Scientist: The target is a UTRA domain-containing protein from Gammaproteobacteria.

Target sequence: MLRTRVGAPAKAAAALGLAEGDEVIKLRRLRLLNGSPVSLETTYIPPRFLPEPAELEHSLYALWQSRGIVPEDKHFLLKAVSCSDEVAELLNVPCGAPLLHIIQTSRNAQGEALEFSDILCRSDVYEFEVNG

Starting binder sequence: QEVRVRFSRRILRKFARGEDPELEFRLRSGKGGDSDDEFEVILLIAAALLAAKRIAARVADKESVTVTARRKQ

Here is the predicted structure of the unmutated complex.
């Protein structure tokens, strides 16, 4: 897991109600299933909700629950995208492979944005049936 | 666990033309819901979207189609 303090990129700043370049915590995780990569997650968090990033060991939401921080209102934008060369290498999929792209913003009950997450997930772990 | 998603002709024709419309969902947690299960539903919906995009040219003349998505065992 990568944990760094960075200036918020434009999309994250807009989603979090911050100015571009404002300090945020960036998390980057490569998630595994049975030892194989399945998703690449990039999450931006306002520092007041993760003031000590080193304290995060496993689950952001578990840490937040222990501190009374509750992501009550979640917003998802869903896309299908073609995999870039860099992401293909990280996820061990062919270049150009179709990926599930999820953009998530979570807010607490007070309407404060807690996170902006950009998630790319392998699509080949799902099966489909078409009716109609 | 599976999800069924219905895609209208209008959306299917957009996919067939190479457009990439976004689907938007909003969830409010008032339940003692499991966030991992909740996210799995979102992934299944995204998977159904991908499937619809891939078949759109073959089914663009239909009024709608339903895609069922589930995780492989």
């Amino acid at each position: 897991m990568l944990r760094t303090r960075v200036g918020a990129p434009a999309k994250a700043a807009a989603a979090l109600g911050l100015a571009e370049g404002d300090e945020v915590i960036k998390l980057r995780r490569l998630r595994l299933l049975n030892g194989s990569p399945v998703s690449l997650e990039t999450t931006y968090i306002p520092p007041r909700f993760l003031p000590e990033p080193a304290e995060l060991e496993h689950s952001l939401y578990a840490l937040w629950q222990s501190r009374g921080i509750v992501p009550e209102d979640k917003h998802f934008l869903l896309k299908a995208v073609s995999c870039s060369d860099e992401v293909a290498e990280l996820l061990n999929v062919p270049c150009g492979a179709p990926l599930l792209h999820i953009i998530q913003t979570s807010r607490n009950a007070q309407g404060e944005a807690l996170e902006f997450s950009d998630i790319l997930c392998r699509s080949d772990v799902y099966e489909f049936e078409v009716n109609g | 666990q599976e999800v069924r998603v219905r895609f209208s002709r209008r959306i299917l024709r957009k996919f067939a033309r190479g457009e990439d419309p976004e689907l938007e969902f909003r969830l409010r947690s008032g339940k003692g819901g499991d966030s991992d299960d909740e996210f799995e539903v979102i992934l299944l919906i995204a998977a159904a979207l991908l499937a619809a995009k891939r078949i759109a040219a073959r089914v663009a003349d239909k009024e709608s189609v339903t895609v069922t998505a589930r995780r492989k065992q």

All the structures and binding outcomes discussed here are computed predictions, not measurements.

The first trial is L27M+E38Q. Binder Leu27 lies against target Phe76 and shares a backbone hydrogen bond with target Lys74, which also forms a salt bridge with binder Glu38. What happens?

Colleague: The result is a better predicted binder and becomes the best design so far. Met27 keeps leucine's contacts, while Gln38 trades the salt bridge for a hydrogen bond to the same lysine. A neutral partner may suit that spot, but this trial cannot separate the replacements.

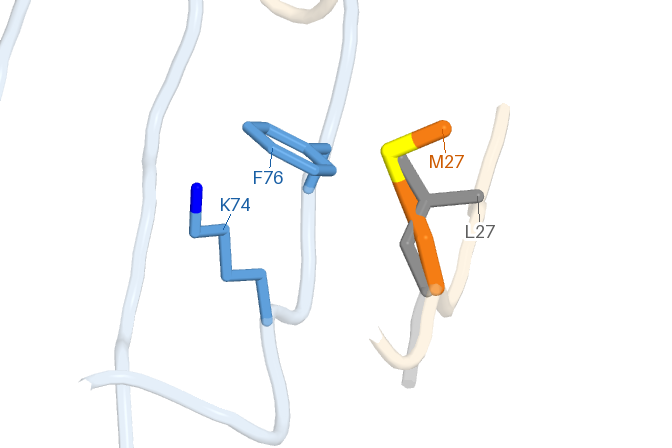
L27M beside target Lys74 and Phe76, with the old side chain in gray, the new one in orange and target residues in blue. The close-ups each come from a single predicted structure, whose polar contacts are dashed; the description keeps to bonds found in a majority of the models.

Scientist: Building on that, what about D20E? Binder Asp20 sits in a loop, with no lasting target contact.

Colleague: Predicted binding is about the same, so Asp20 stays. The longer Glu20 only grazes target Ala80, probably too lightly to matter, and a new salt bridge from binder Glu22 to target Lys79 brings no evident benefit.

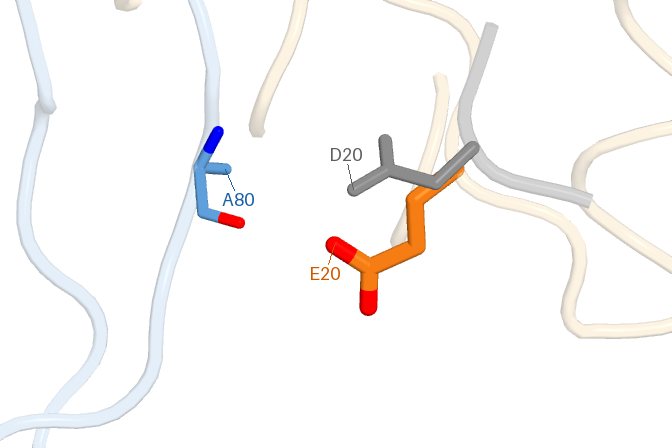
D20E near target Ala80.

Scientist: In the binder's second helix, Leu43 rests against target Ile102 and Cys121. How does L43Q fare?

Colleague: It makes a better predicted binder and is carried forward. Gln43 keeps only the Cys121 contact, while binder Ser29 and Ala69 regain contact with target Glu72 and Phe128, respectively. The interface may settle differently, though the local contacts don't explain why a polar residue helps.

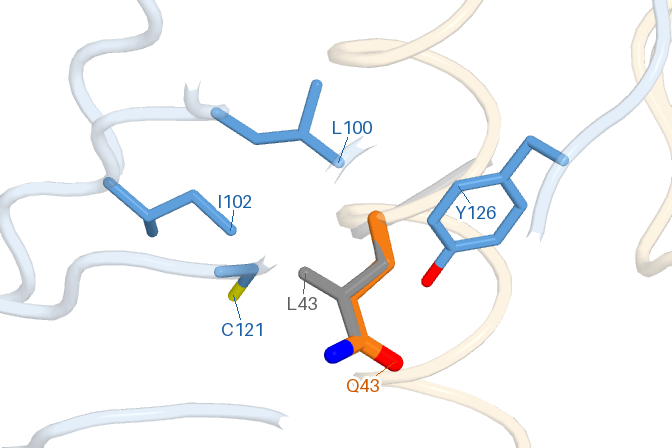
L43Q among target Leu100, Ile102, Cys121 and Tyr126.

Scientist: S35P+A51K changes the same helix. Ser35 has no stable partner, and Ala51 touches target Phe128. What comes of it?

Colleague: There is little change in predicted binding, and neither is kept. Pro35 meets target Tyr61, and Lys51 still touches Phe128. Losses elsewhere, including binder Ile42's contact with target Leu78, may offset what is gained.

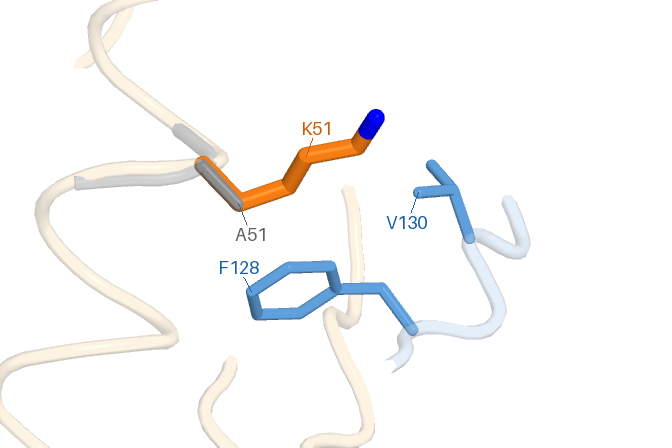
A51K beside target Phe128 and Val130.

Scientist: Val67, in the binder's third strand, also leans on target Phe128. What does V67T do?

Colleague: It gives a poorer predicted binder, so valine stays. Thr67 only brushes target Phe128, Glu129 and Val130, and binder Arg28 loses its salt bridge to target Glu72. Threonine has nearly valine's shape but swaps a methyl for a hydroxyl, which probably suits the aromatic neighbor less well.

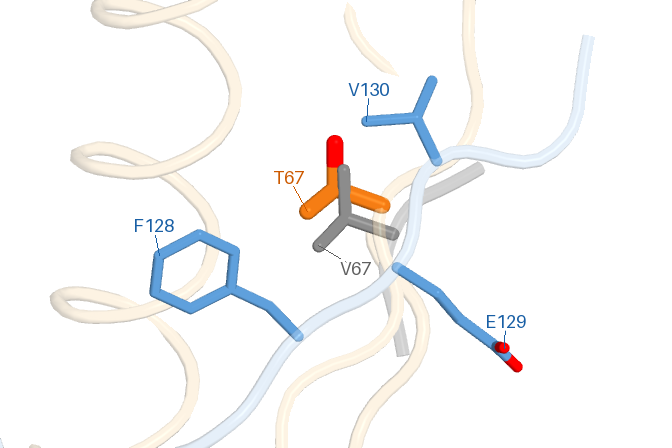
V67T alongside target Phe128, Glu129 and Val130.

Scientist: And R28T+T68H? In the binder's second strand, Arg28 forms a salt bridge with target Glu72. In its third, Thr68 pairs with the backbone of target Glu129.

Colleague: That design is a poorer predicted binder and is set aside. His68 keeps the backbone pairing and adds a hydrogen bond to target Asn131, but Thr28 hardly reaches target Glu72 or Asp73. Removing a positive charge beside those acids is a plausible cause, although His68 could contribute.

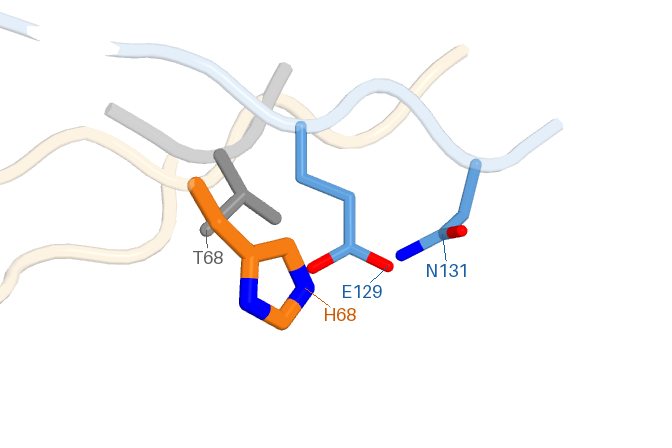
T68H with target Glu129 and Asn131.

Scientist: Next is D20N+A69V. Binder Asp20 now skims target Lys79 and Ala80, while Ala69, in the binder's third strand, touches target Phe128.

Colleague: Together they yield a better predicted binder, now the best design so far. Asn20 hydrogen-bonds to the backbone of Ala80, and Val69 lies against target Tyr126 instead of Phe128. An amide can donate a hydrogen bond where a carboxylate cannot, and valine offers more nonpolar surface, so either might help.

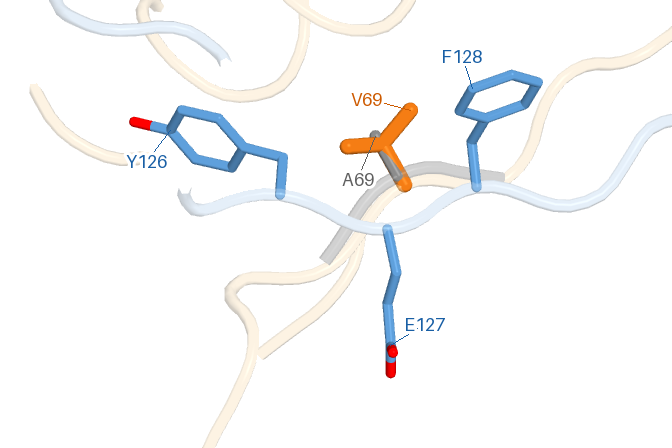
A69V next to target Tyr126, Glu127 and Phe128.

Scientist: What about E24D+A46S? Glu24, on the binder's second strand, hydrogen-bonds to target His75 and touches target Leu77. Ala46, on the binder helix, nestles against target Leu78 and Leu100.

Colleague: This is a far poorer predicted binder, and both are dropped. Asp24 retains its partners, but Ser46 loses Leu78. The binder shifts, and its Phe39 leaves target Ile102 and Ile119. A hydroxyl in a hydrophobic patch, a shorter acid tugging on the strand, or both could be responsible.

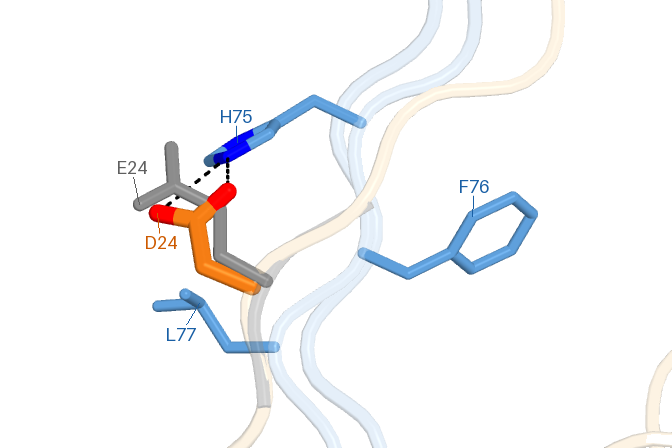
E24D beside target His75, Phe76 and Leu77.

Scientist: Consider S29L+A51F+K72W. Binder loop residue Ser29 pairs with the backbone of target Glu72, and binder Ala51 meets target Phe128. Binder Lys72 lies along target Val125, Tyr126 and Glu127, hydrogen-bonding to the target backbone at Asp124 and Val125.

Colleague: A far poorer predicted binder results, and none is kept. Leu29 adds packing against Glu72 and Phe51 reaches target Val130, but Trp72 loses the Asp124 bond. Binder Gln38 also loses its bond to target Lys74. The added bulk may not repay those polar losses, though no single replacement can be blamed.

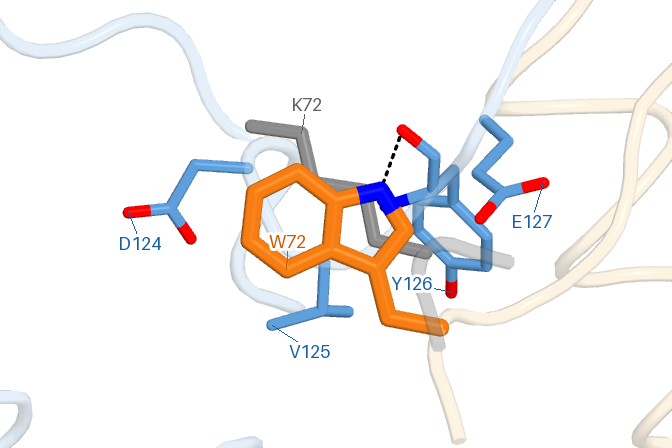
K72W along target Asp124, Val125, Tyr126 and Glu127.

Scientist: How does S35P do alone? In the best design so far, binder Ser35 touches target Tyr61.

Colleague: It is a comparable predicted binder, so the replacement is not adopted here. Pro35 makes the same contact. Proline is often tolerated near the start of a helix, which may be why it costs nothing apparent.

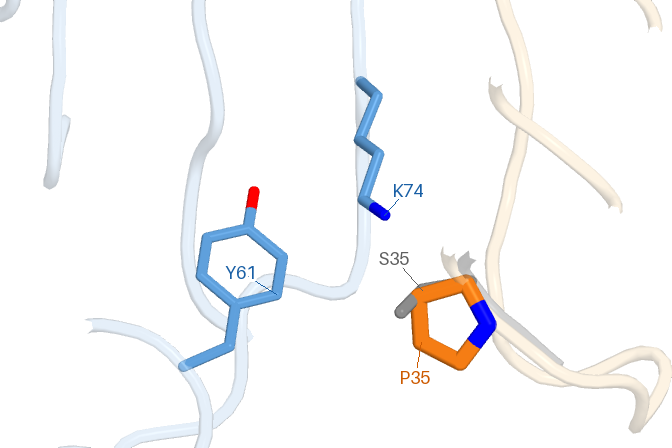
S35P near target Tyr61 and Lys74.

Scientist: Then E22M+S29F+Q38F? Binder loop residue Glu22 lies against target Leu77 and Lys79. Binder Ser29 has its backbone bond to target Glu72, and binder Gln38 hydrogen-bonds to target Lys74.

Colleague: The combination is a far poorer predicted binder and is discarded. Met22 keeps the same neighbors, and Phe29 adds packing against Glu72 and Lys74. Phe38 gives up the hydrogen bond and meets target Phe76, which binder Met27 no longer touches. Crowding and the loss of a polar partner for Lys74 are both possible causes.

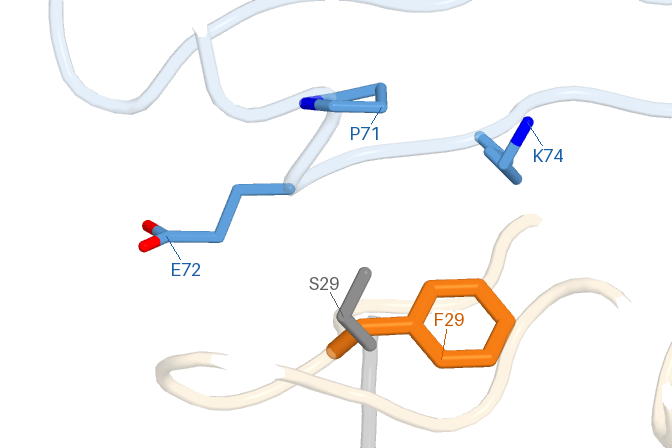
S29F beside target Pro71, Glu72 and Lys74.

Scientist: Arg26, in the binder's second strand, rests on target His75. Does R26N matter?

Colleague: Predicted binding hardly moves, and Arg26 remains. Asn26 still touches His75, suggesting that neither arginine's length nor its charge is needed here.

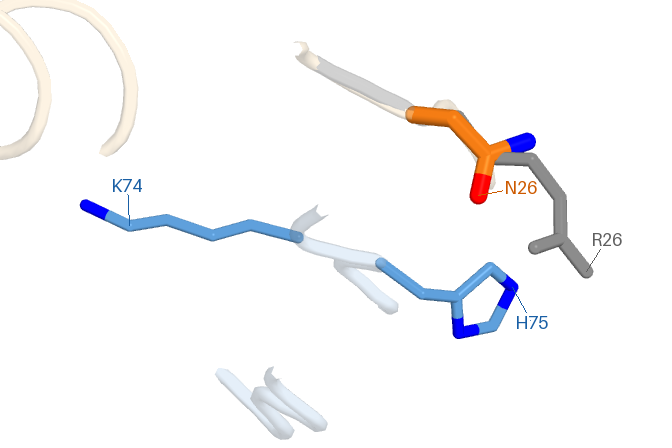
R26N with target Lys74 and His75.

Scientist: What of E22A+F25V+S35P? Binder Glu22 touches target Leu77 and Lys79, and binder Ser35 touches target Tyr61. Phe25, in the binder's second strand, contacts target Phe76 and Leu78 and pairs with Phe76's backbone.

Colleague: This trial produces a better predicted binder, and all three enter the best design so far. Ala22 and Pro35 keep their partners, while Val25 retains only the backbone bond. Binder Arg28 gains a salt bridge to target Asp73, and binder Lys53 bonds to the backbone of target Ala80. Since S35P alone changed little, the smaller residues at 22 and 25 may help the binder settle, but their effects aren't separated.

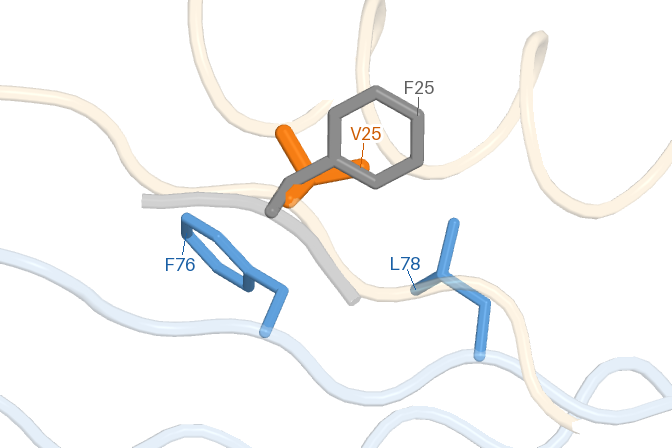
F25V next to target Phe76 and Leu78.

Scientist: Now take R26N+R28K+V69A. Binder Arg26 only skims target Lys74 and His75, binder Arg28 pairs with target Asp73, and binder Val69 touches target Tyr126.

Colleague: It is a similar predicted binder, so nothing is carried forward. Asn26 stays peripheral, Lys28 forms salt bridges with target Glu72 and Asp73, and Ala69 just grazes target Glu127 and Phe128. Either these positions tolerate the changes, or gains and losses cancel.

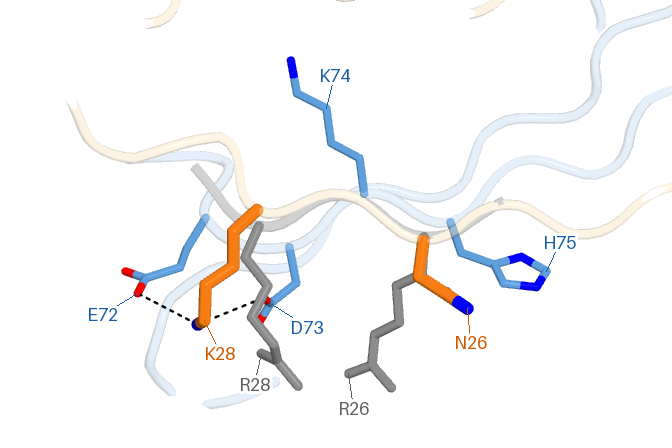
R28K and R26N along target Glu72, Asp73, Lys74 and His75.

Scientist: How about A22V+Q43H? Binder Ala22 sits against target Leu77 and Lys79, and binder Gln43 against target Cys121.

Colleague: The pair makes a poorer predicted binder and is dropped. Val22 keeps its contacts and His43 adds target Ile102, but binder Phe39 loses that isoleucine and binder Lys53 loses its bond to target Ala80. The histidine ring may compete with Phe39 for room, or valine may disturb the loop.

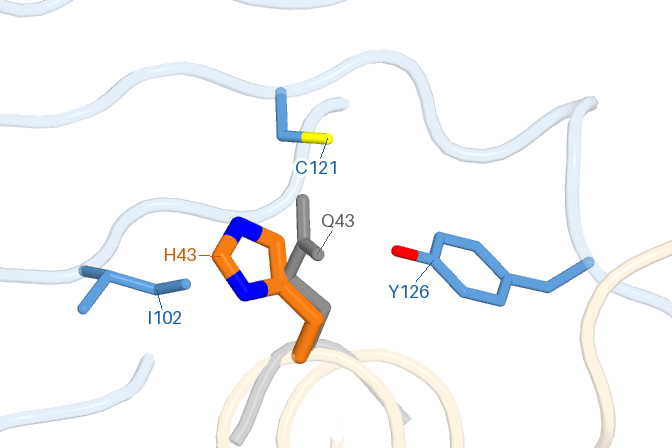
Q43H among target Ile102, Cys121 and Tyr126.

Scientist: With binder Gln43 still touching target Cys121, what does Q43P do?

Colleague: It leaves a far poorer predicted binder, so glutamine stays. Pro43 makes only glancing contact with target Leu100, Ile102 and Tyr126, and binder Phe39 loses target Ile102 and Ile119. Proline lacks the backbone hydrogen needed within a helix, so it probably distorts this one and unseats Phe39 a turn away.

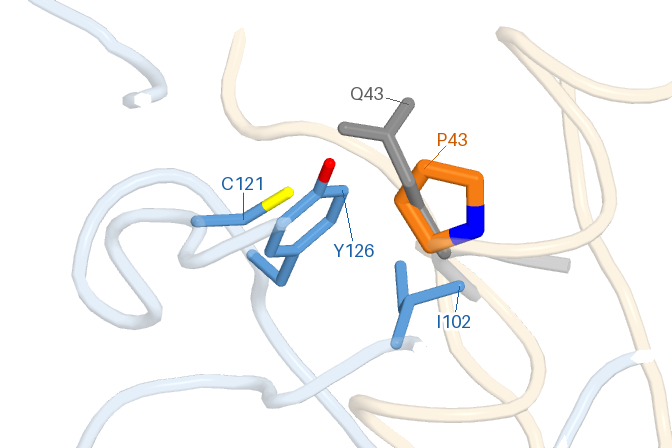
Q43P with target Ile102, Cys121 and Tyr126.

Scientist: And R28K+A51K? Binder Arg28 has its salt bridge to target Asp73, and binder Ala51 touches target Phe128.

Colleague: Predicted binding is essentially level, and neither is adopted. Lys28 touches Asp73 without the salt bridge, while Lys51 spans target Phe128 and Val130. Binder Ala47 and Val69 gain contact with Phe128 as binder Val67 loses it, so the packing seems merely redistributed.

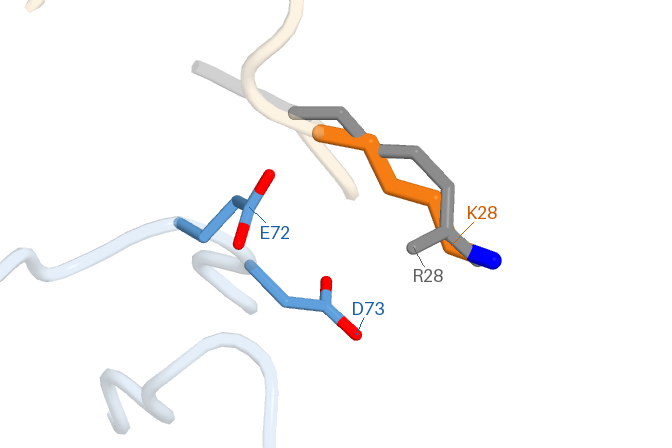
R28K near target Glu72 and Asp73.

Scientist: Val65, in the binder's third strand, scarcely reaches target Val130 and Asn131. What follows from V65I?

Colleague: An about equal predicted binder, so Val65 stays. The larger Ile65 settles against Val130, but binder Arg28 loses its salt bridge to target Asp73. One extra carbon at this edge may offer too little to matter.

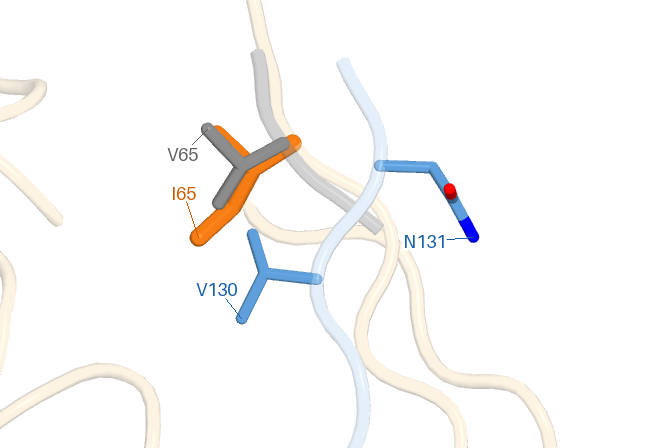
V65I beside target Val130 and Asn131.

Scientist: M27L restores the starting residue. Binder Met27 touches target Phe76 and pairs with the backbone of target Lys74. What changes?

Colleague: Very little in predicted binding, and Met27 is retained. Leu27 makes the same contacts. That suggests E38Q mattered more in the first trial, although the surrounding design has changed since.

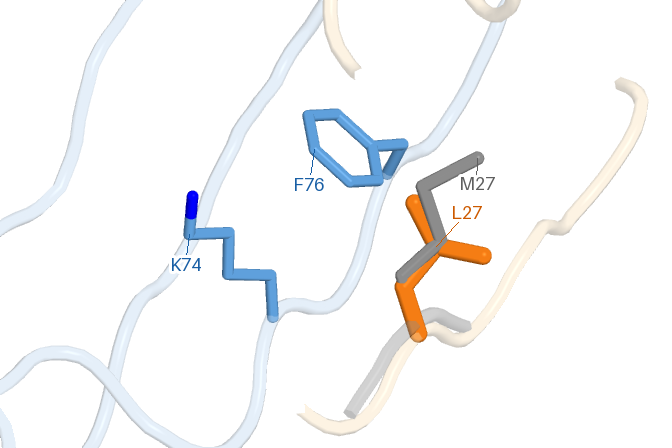
M27L next to target Lys74 and Phe76.

Scientist: Which design comes out best overall?

Colleague: The one carrying D20N+E22A+F25V+L27M+S35P+E38Q+L43Q+A69V. It is a far better predicted binder than the start, and its interface is modelled with confidence.

Final binder sequence: QEVRVRFSRRILRKFARGENPALEVRMRSGKGGDPDDQFEVIQLIAAALLAAKRIAARVADKESVTVTVRRKQ

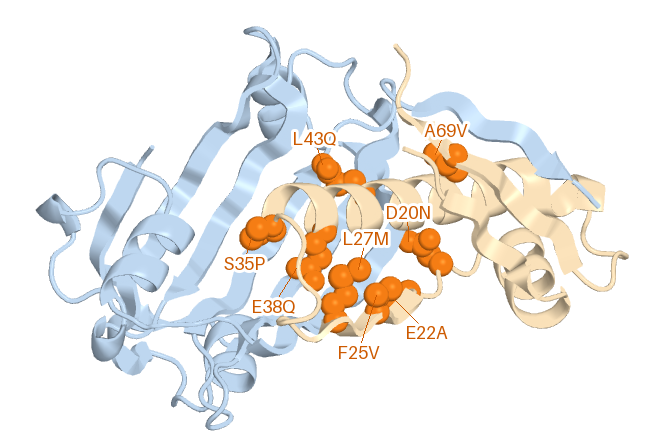
The whole final complex, with the target in pale blue, the binder in pale orange and the side chains that differ from the start as orange spheres.

Scientist: So what does this target want from a binder?

Colleague: The predictions favor two strands that pair with the target's backbone, and a helix covering the hydrophobic surface between them. Binder positions 23, 25, 27 and 29 run along the target from Leu78 to Glu72, while 66, 68, 70 and 72 follow it from Asn131 to Val125. The binder helix places nonpolar Phe39, Ile42, Ala46 and Leu50 over target Phe76, Leu78, Leu100 and Ile102.

Around that core, they favor glutamine at binder position 43 over leucine or proline, and valine over threonine at 67, against target Phe128. Less certainly, because the replacements came in groups, they favor neutral amides at binder positions 20 and 38, modest side chains at 22 and 25, a positive charge at 28 facing target Glu72 and Asp73, and lysine at 72 bonding to the target backbone. Binder positions 26, 27, 35 and 65 tolerate the alternatives tried.

The predictions argue against proline in the middle of the helix, against shortening binder Glu24 while making Ala46 polar, and against combinations that put bulky hydrophobic residues at polar binder positions 29, 38 and 72. They favor keeping binder Phe39 seated and the surrounding hydrogen bonds intact over simply adding contact.